The starting design was a nanobody that sat against a mostly helical face of a MarR family transcriptional regulator from Actinomycetes.

Target: MLLTLPGFLDAQLQRDEDLSLFGYLVMAGLSDAPERTLRMSELAVLTQGSLSRLSHAVAKLERNGWVERRPCPGNGRVTIATLTDAGTAKLVAAAPGHVAAVRRLVTDPLGPELFARLGEASRRILDVTAGPGYPAIPRRAEERTDDRTDDRADDRTDNGADNGA

Starting nanobody: QVQLVESGGGVVQPGRSLRLSCAASGFTSNYNVMGWYRQAPGKQRELVAYIYRKDDPSRYADSVKGRFTISRDNSKNTMYLQMNSLKPEDTAVYYCARIRFRFFPLIYWGQGTQVTVSS

In silico complex, binder last:
């Protein structure tokens, strides 16, 4: 299951949208950020990827015109990534098919209770593998960056977006 | 409970105008895009227009550019689709939608409103 489910979702996105699952997650993470922009270090944490993997994926997304990178204003040592209008259009076009795939492969077979238990089980395993005694991926995002961005996000709460149609 | 309710559909002659409304309730925030889709008989549902959750530029399908305008009124939590110079090819059920792109993405659909353009 853990090795196969991402493969099925990746295959669907590549077949239908010419987009990898990791590339989708990068774009989705950016779409959720203020001004569709995050620092590369923040995006690496959000996507659970190394900076190397992320940089490679973002380079591909840039070639398609879906993401842009630039130096952070006021701190040229920091790189920011932005989801372009074309990238947003790509996500909107991909959404109906991808939502249907997630619903068919994951949320319908599990139902809400088992889906919540899967999230809990995954979190417990992640707590062990990211703990102090386990070797960290050598990206050092927290130590390397003094980039705690304090853009005021909207204060809205997500109470109604947790269920697939 | 979140809900999207469309209104403003009807039967009109070619060249006329209609304005669709989509009233949202039960949402606090947490969508990336709101938009309009349409589905003609025997066809797949297709995107017509969308706007990003902030006041980003609107985007349109090529078949409706210059004729349709999407807008919103945040004070009424309502989205609009102004449809001008209507053609018989615009005949469809029109759905409003809100989309969230997270790892487990979601689309909230309205129930749809019928637009019929005929002589």
């Amino acid at each position: 299951m853990l090795l196969t489910l991402p493969g099925f979702l990746d295959a669907q996105l590549q077949r239908d949208e010419d987009l990898s699952l990791f590339g989708y997650l990068v774009m989705a993470g950016l779409s959720d950020a203020p001004e569709r922009t995050l620092r590369m270090s923040e995006l690496a944490v959000l996507t659970q990827g190394s900076l190397s993997r992320l940089s490679h994926a973002v380079a591909k997304l840039e070639r398609n015109g879906w993401v842009e990178r630039r130096p952070c204003p006021g701190n040229g040592r920091v790189t920011i990534a932005t989801l372009t209008d074309a990238g947003t259009a790509k996500l909107v076009a991909a959404a109906p098919g991808h939502v249907a795939a997630v619903r068919r492969l994951v949320t319908d077979p599990l139902g809400p209770e088992l889906f919540a238990r899967l999230g809990e089980a995954s979190r417990r395993i992640l707590d062990v593998t990211a703990g102090p005694g386990y070797p960290a991926i050598p990206r050092r995002a927290e130590e390397r960056t003094d980039d705690r961005t304090d853009d005021r996000a909207d204060d809205r709460t997500d109470n109604g977006a947790d269920n697939g149609a | 409970q979140v809900q999207l309710v469309e209104s403003g559909g009807g039967v009109v002659q070619p060249g006329r105008s209609l304005r669709l409304s989509c009233a949202a309730s039960g949402f606090t925030s947490n969508y990336n895009v709101m938009g309009w889709y349409r589905q003609a008989p025997g066809k797949q549902r297709e995107l017509v227009a969308y706007i990003y959750r902030k006041d980003d530029p609107s985007r349109y399908a090529d078949s409706v550019k210059g004729r349709f305008t999407i807008s919103r009124d945040n004070s009424k939590n309502t989205m609009y689709l102004q449809m001008n110079s209507l053609k018989p090819e615009d005949t469809a059920v029109y759905y409003c939608a809100r989309i969230r792109f997270r790892f487990f993405p979601l689309i909230y659909w309205g129930q749809g409103t019928q637009v019929t353009v005929s002589s």

All structures and binding outcomes here are predictions from modelled interfaces, not measurements. Numbering runs sequentially along each chain, not by an antibody scheme.

The binder's CDR3 supplied much of the hydrophobic contact: Phe101 lay against target Ala28, Leu91 and Val92, while Pro105 and Ile107 covered the helix around target Val99. From CDR2, Tyr50 rested on target Thr88, Ala89 and Val92. In CDR1, Asn32 hydrogen-bonded to target Ser31 and Asp32. Each step made substitutions in the running best, initially this design.

Step 1 made S29A+N30G, a mutant predicted to bind less avidly than the running best. Neither CDR1 position held a steady contact before or after. The binder shifted, however, and its Asn32 lost target Asp32 while its Val33 left target Val92, suggesting an indirect effect through loop shape.

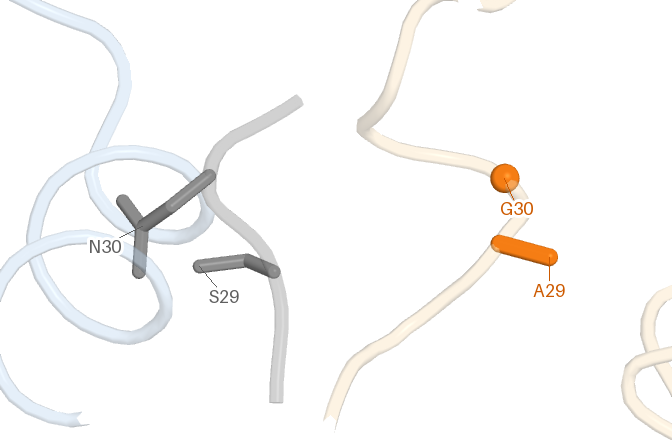
S29A+N30G with the old binder laid onto the new pose, old side chains gray and new ones orange; target residues, blue in close-ups, are too distant to appear. Dashes in these pictures mark polar contacts in a single prediction; the discussion ignores those that don't recur across predictions.

In step 2, the R100N+I107T form was predicted to perform far worse than the running best. It could not be placed reliably on the target. Binder Arg100 had made no steady contact, whereas Ile107 had covered target Ala95, Pro96 and Val99. A smaller, polar threonine may suit that nonpolar patch poorly, though neither substitution was tested alone.

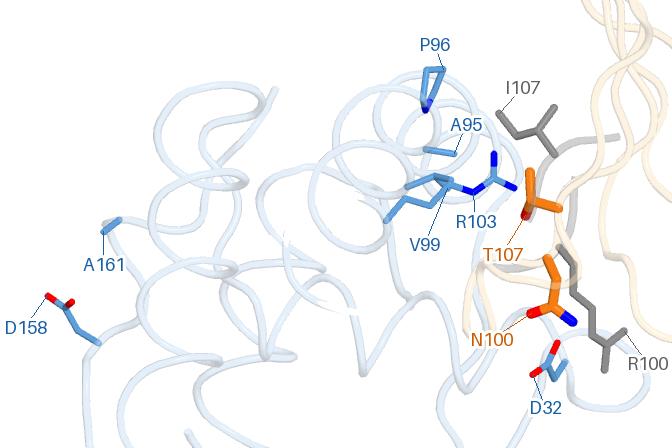
R100N+I107T, with target residues including Asp32, Ala95, Pro96 and Val99.

For step 3, the model suggested that Y50N+F101S+R102L severely hindered recognition. No trustworthy arrangement emerged. The substitutions removed the binder's aromatic rings around target Val92, along with Arg102's salt bridge to target Asp32, and any of these losses could have mattered.

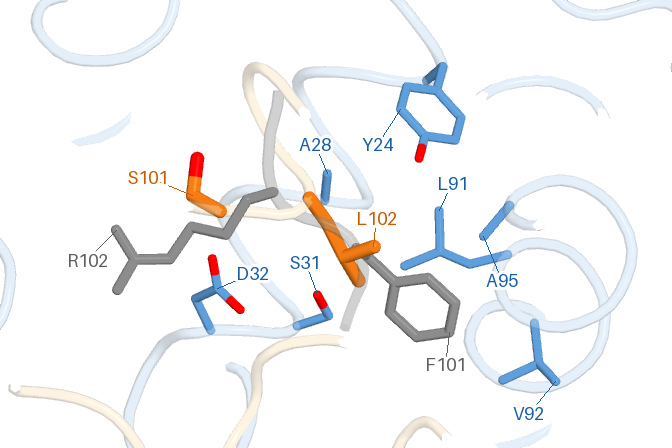
F101S+R102L, with target Tyr24, Ala28, Asp32, Leu91 and Val92.

Step 4's F101W+F103L mutant was expected to bind less avidly than the running best. Trp101 added contact with target Ala95 and a hydrogen bond to target Ser31, but its backbone lost the bond to target Tyr24. Leu103 still met target Leu25. The bulkier ring may have nudged the loop out of position.

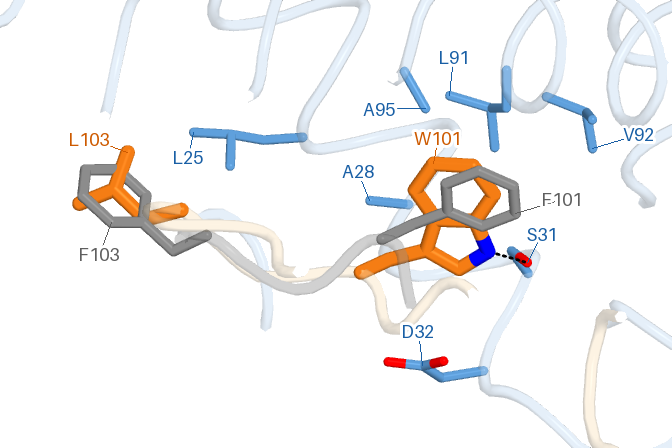
F101W+F103L beside target Leu25, Ala28, Ser31, Leu91 and Val92.

In step 5, the S29T+P105N form performed far worse in the model, with no reliable placement. Binder Ser29 had lacked a steady partner, but Pro105 had nestled against target His98, Val99 and Val102. Asparagine offers neither proline's nonpolar ring nor its backbone restraint, a plausible cause.

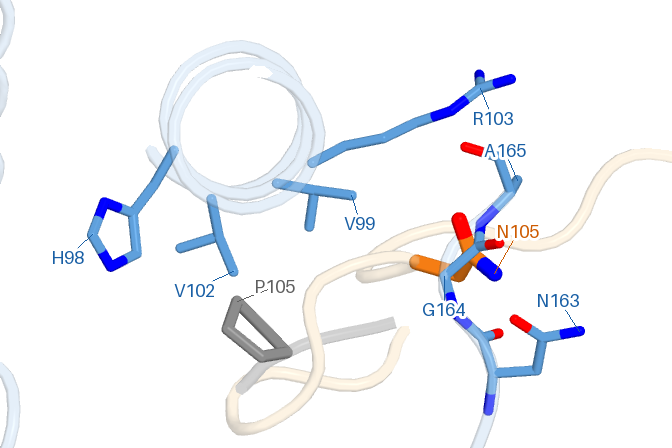
P105N laid onto the earlier design's pose, near target His98, Val99 and Val102.

Step 6 introduced F27V+L106E, which the model suggested enhanced recognition, and both were carried forward. Binder position 27 still had no steady contact, and Glu106, like the leucine, only grazed target Val99. The benefit may have come from a shift that gave binder Arg53 a salt bridge to target Asp32 and binder Ile107 a backbone hydrogen bond to target Arg103.

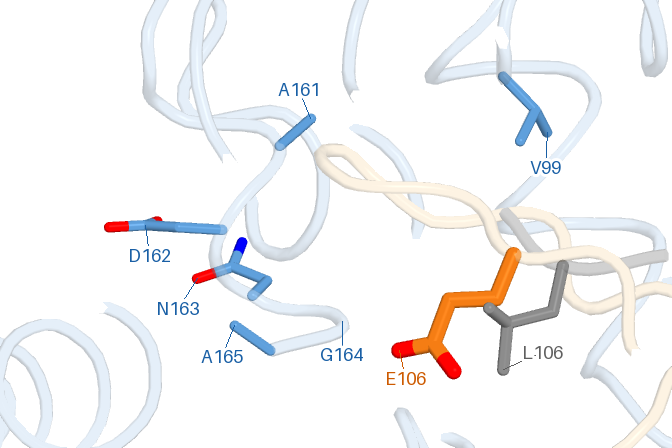
L106E with target Val99 and the stretch from Ala161 to Ala165.

The R59H+F101V mutant of step 7 was predicted to bind less avidly than the new running best. His59 kept target Asp85 but lost Ala89, and the short Val101 reached only target Leu91, giving up Ala28 and Val92. The binder's framework Tyr37 gained contacts as its Asn32 lost the hydrogen bonds to target Ser31 and Asp32.

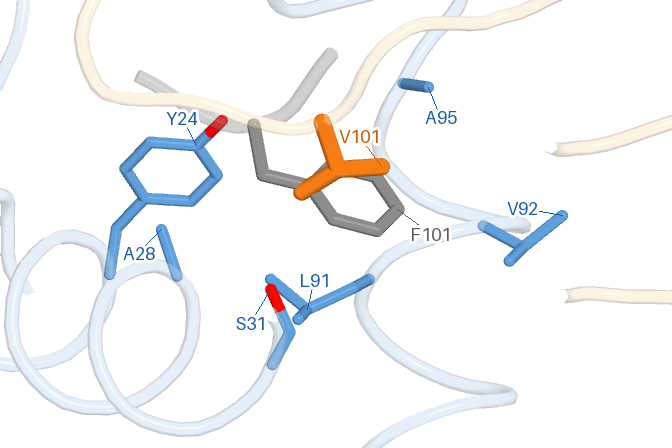
F101V among target Tyr24, Ala28, Leu91 and Val92.

In step 8, the F101L+R102S form was computed to perform on a par with the running best, and was not kept. Leu101 likewise reached only target Leu91, and binder Asn32 again let go. Ser102 preserved the backbone bond to target Tyr24, which needs no particular side chain. The contacts do not clearly explain why the losses cost nothing.

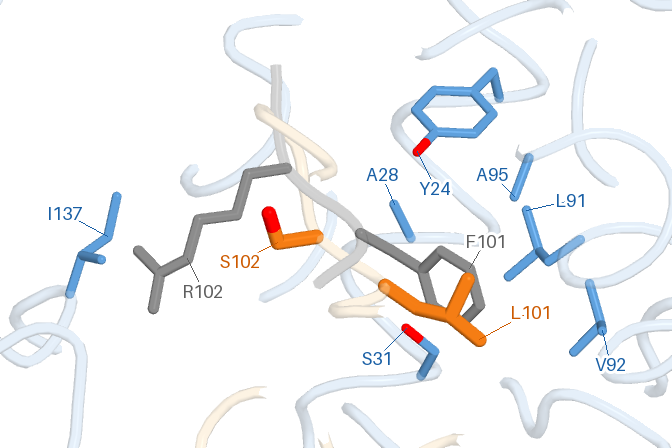
F101L+R102S near target Tyr24, Ala28, Ser31 and Leu91.

For step 9, the model suggested that Y52R+F103I+F104Y enhanced recognition, making this the running best. Arg52 kept the tyrosine's contacts with target Arg36 and Thr88 and added a hydrogen bond to the latter, despite bringing positive charges together. Ile103 traded target Leu9 and Leu25 for Asp162, while Tyr104 retained only target Phe115 from a broader hydrophobic patch. Binder Phe101 regained its backbone bond to target Tyr24. The polar gains may have outweighed the lost packing, but no single substitution can be credited.

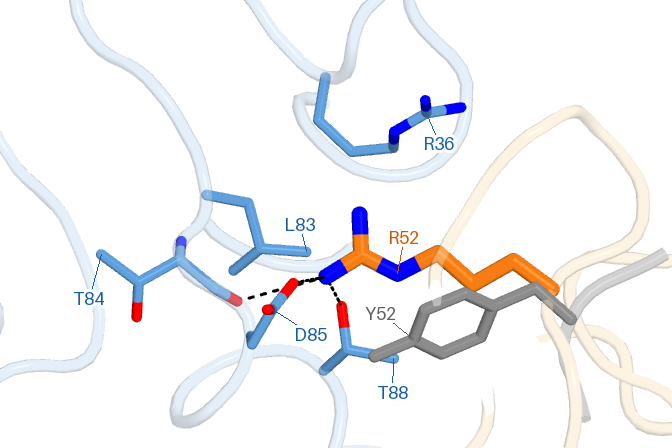
Y52R beside target Arg36, Asp85 and Thr88.

Step 10's Y31I+K54D+F101L mutant was expected to bind far less avidly than the running best. Binder positions 31 and 54 had no steady contacts in either form. Leu101 held target Leu91 and Val92 but lost Tyr24, Ala28 and Ser31, and binder Asn32 lost its hydrogen bonds. Leucine seemed too short to span both helices.

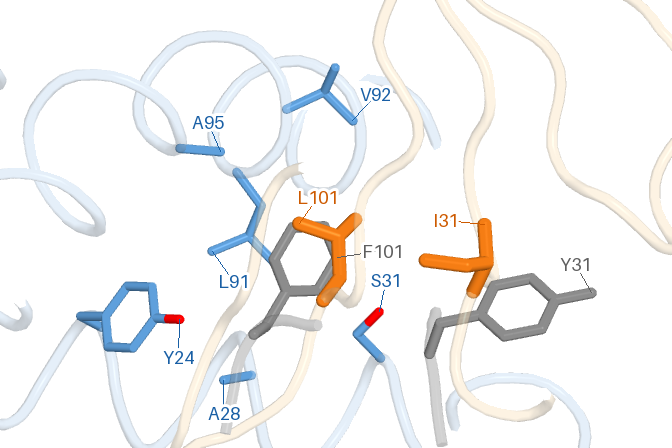
Y31I+F101L, with target Tyr24, Ala28, Ser31, Leu91 and Val92.

In step 11, the S29P+R53I+F101L form was predicted to perform worse than the running best. Binder positions 29 and 53 lacked lasting contacts before and after, while Leu101 and Asn32 suffered the same losses as in step 10. The contacts leave the smaller penalty unexplained.

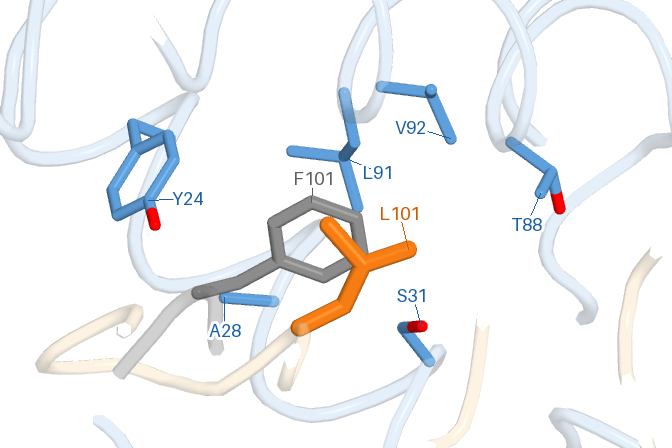
F101L among target Ala28, Ser31, Thr88, Leu91 and Val92.

Step 12 made S29A+R102G, which enhanced recognition in the model and was carried forward. Ala29, like the serine, had no steady partner. Gly102 gave up the arginine's contact with target Ala28 and salt bridge to target Asp32, but took over the backbone bond to target Tyr24 from binder Phe101. Binder Pro105 also gained target Val99. Glycine's flexibility may have helped the loop settle.

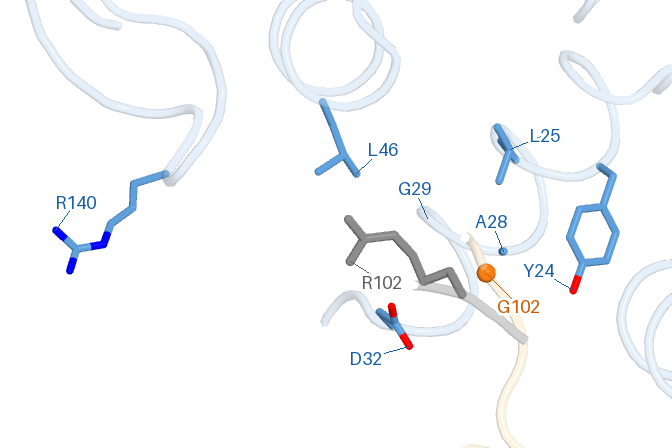
R102G near target Tyr24, Leu25, Ala28 and Asp32.

The Y50Q+I107E mutant of step 13 was predicted to bind far less avidly than the running best. Its position was too uncertain to read contacts. Glutamine removed the ring that had lain on target Thr88, Ala89 and Val92, and glutamate put a charge where isoleucine had covered target Ala95, Pro96 and Val99. Both changes probably suited these surfaces poorly.

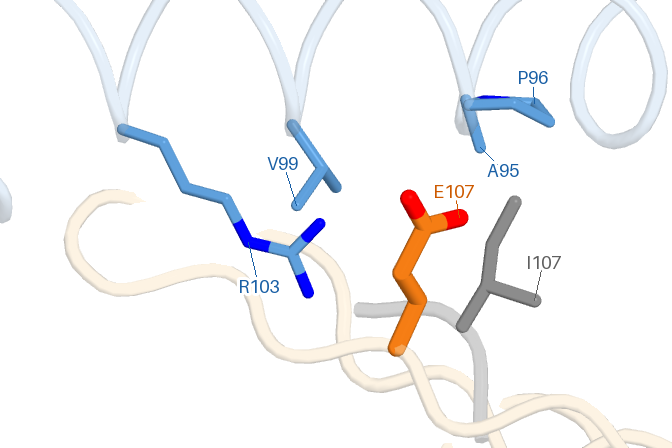
I107E with target Ala95, Pro96, Val99 and Arg103.

In step 14, the N30D+F101L form was computed to perform worse than the running best. Binder position 30 remained without a steady contact. Leu101 again fell short of target Ala28 and Ser31, binder Asn32 lost its hydrogen bonds, and binder Arg52 slipped off target Arg36.

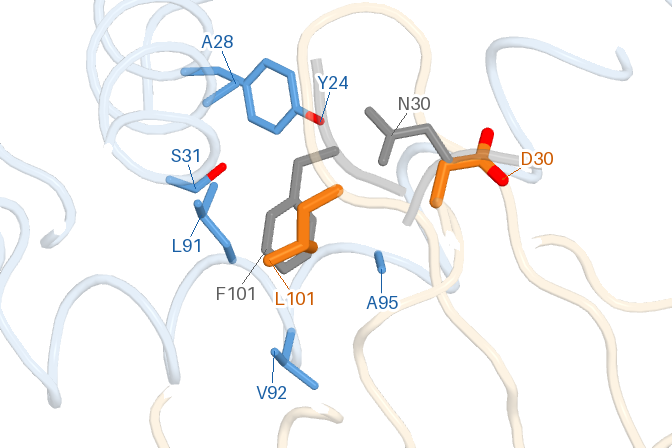
N30D+F101L, with target Ala28, Ser31, Leu91 and Val92.

For step 15, the model suggested that G26P+P57I enhanced recognition, and both joined the running best. Binder position 26 had no steady contact either way, and Ile57, like the proline, only brushed target Asp85. Adding one proline and removing another may have reshaped the loops, as binder Arg100 gained a salt bridge to target Asp32.

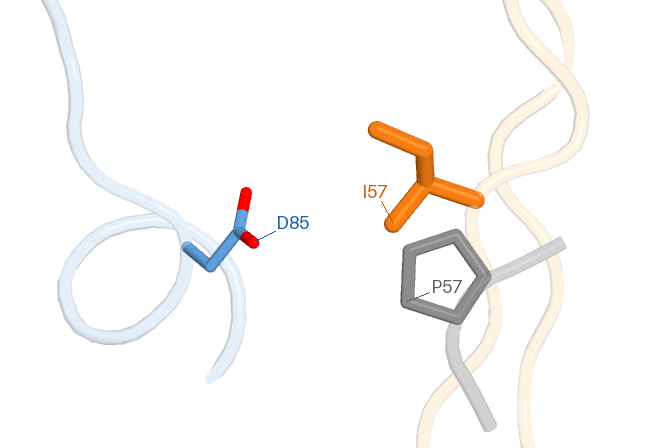
P57I beside target Asp85.

Step 16's R52I+F101E mutant was expected to bind far less avidly than the running best. Ile52 still touched target Thr88 but lost the hydrogen bond to it and a salt bridge to target Asp85. Glu101 hydrogen-bonded to target Ser31 yet lost Ala28 and Val92. The pair put a nonpolar group in a polar site and a charge in a largely nonpolar one, and either could have been costly.

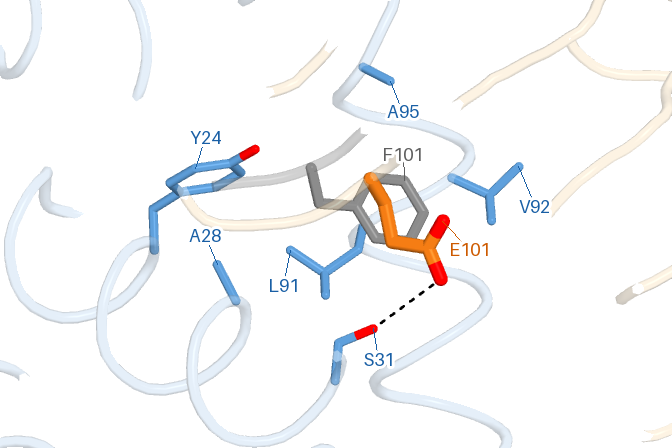
F101E among target Ala28, Ser31, Leu91 and Val92.

In step 17, the Y50F+Y104W form was predicted to perform on a par with the running best, which stayed unchanged. Phe50 kept the tyrosine's packing without its hydrogen bond to the backbone of target Ala89. Trp104 extended beyond target Phe115 to Val102, Val106 and Asn163, while binder Pro105 lost target His98. Gains and losses may have cancelled.

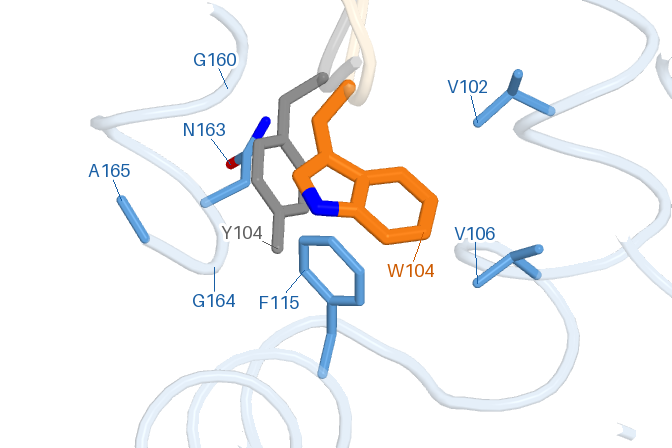
Y104W with target Val102, Val106, Phe115 and Asn163.

The overall best came from step 15. It carried G26P+F27V+S29A+Y52R+P57I+R102G+F103I+F104Y+L106E and was predicted to bind far better than the starting nanobody, with a confidently modelled interface.

Final nanobody: QVQLVESGGGVVQPGRSLRLSCAASPVTANYNVMGWYRQAPGKQRELVAYIRRKDDISRYADSVKGRFTISRDNSKNTMYLQMNSLKPEDTAVYYCARIRFGIYPEIYWGQGTQVTVSS

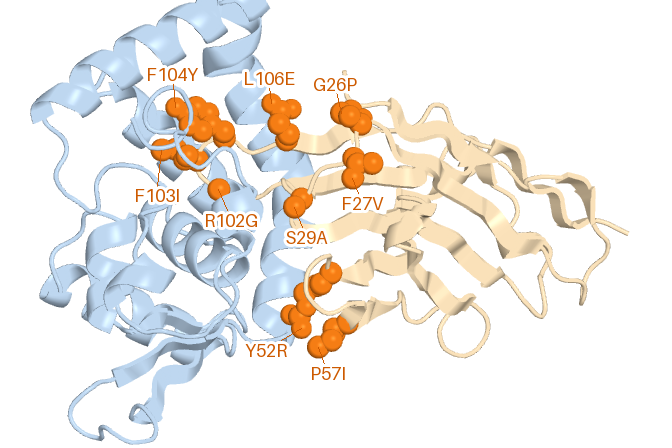
The whole final complex, target pale blue and binder pale orange, with side chains that differ from the start as orange spheres.

For this target, the predictions favor a hydrophobic center with a polar rim, although substitutions always came in groups, so each position's role is inferred. The center calls for binder Phe101 spanning target Ala28, Leu91 and Val92, an aromatic ring at binder position 50, and nonpolar Pro105 and Ile107 around target Val99. At the rim, the favored binder pairs Asn32 with target Ser31 and Asp32, Arg52 with target Asp85 and Thr88, Arg100 with target Asp32, Asp55 with target Arg36, and Glu106 with target Arg103. Binder position 102 can be as small as glycine, since its backbone makes the bond, and position 104 appears to accept different aromatic rings.

The predictions argue against swapping binder positions 50, 101, 105 or 107 for small polar or charged side chains, or position 50 for glutamine, since every such variant fared far worse. They also favor leaving Phe101 alone, as even variants with a hydrophobic replacement at best broke even.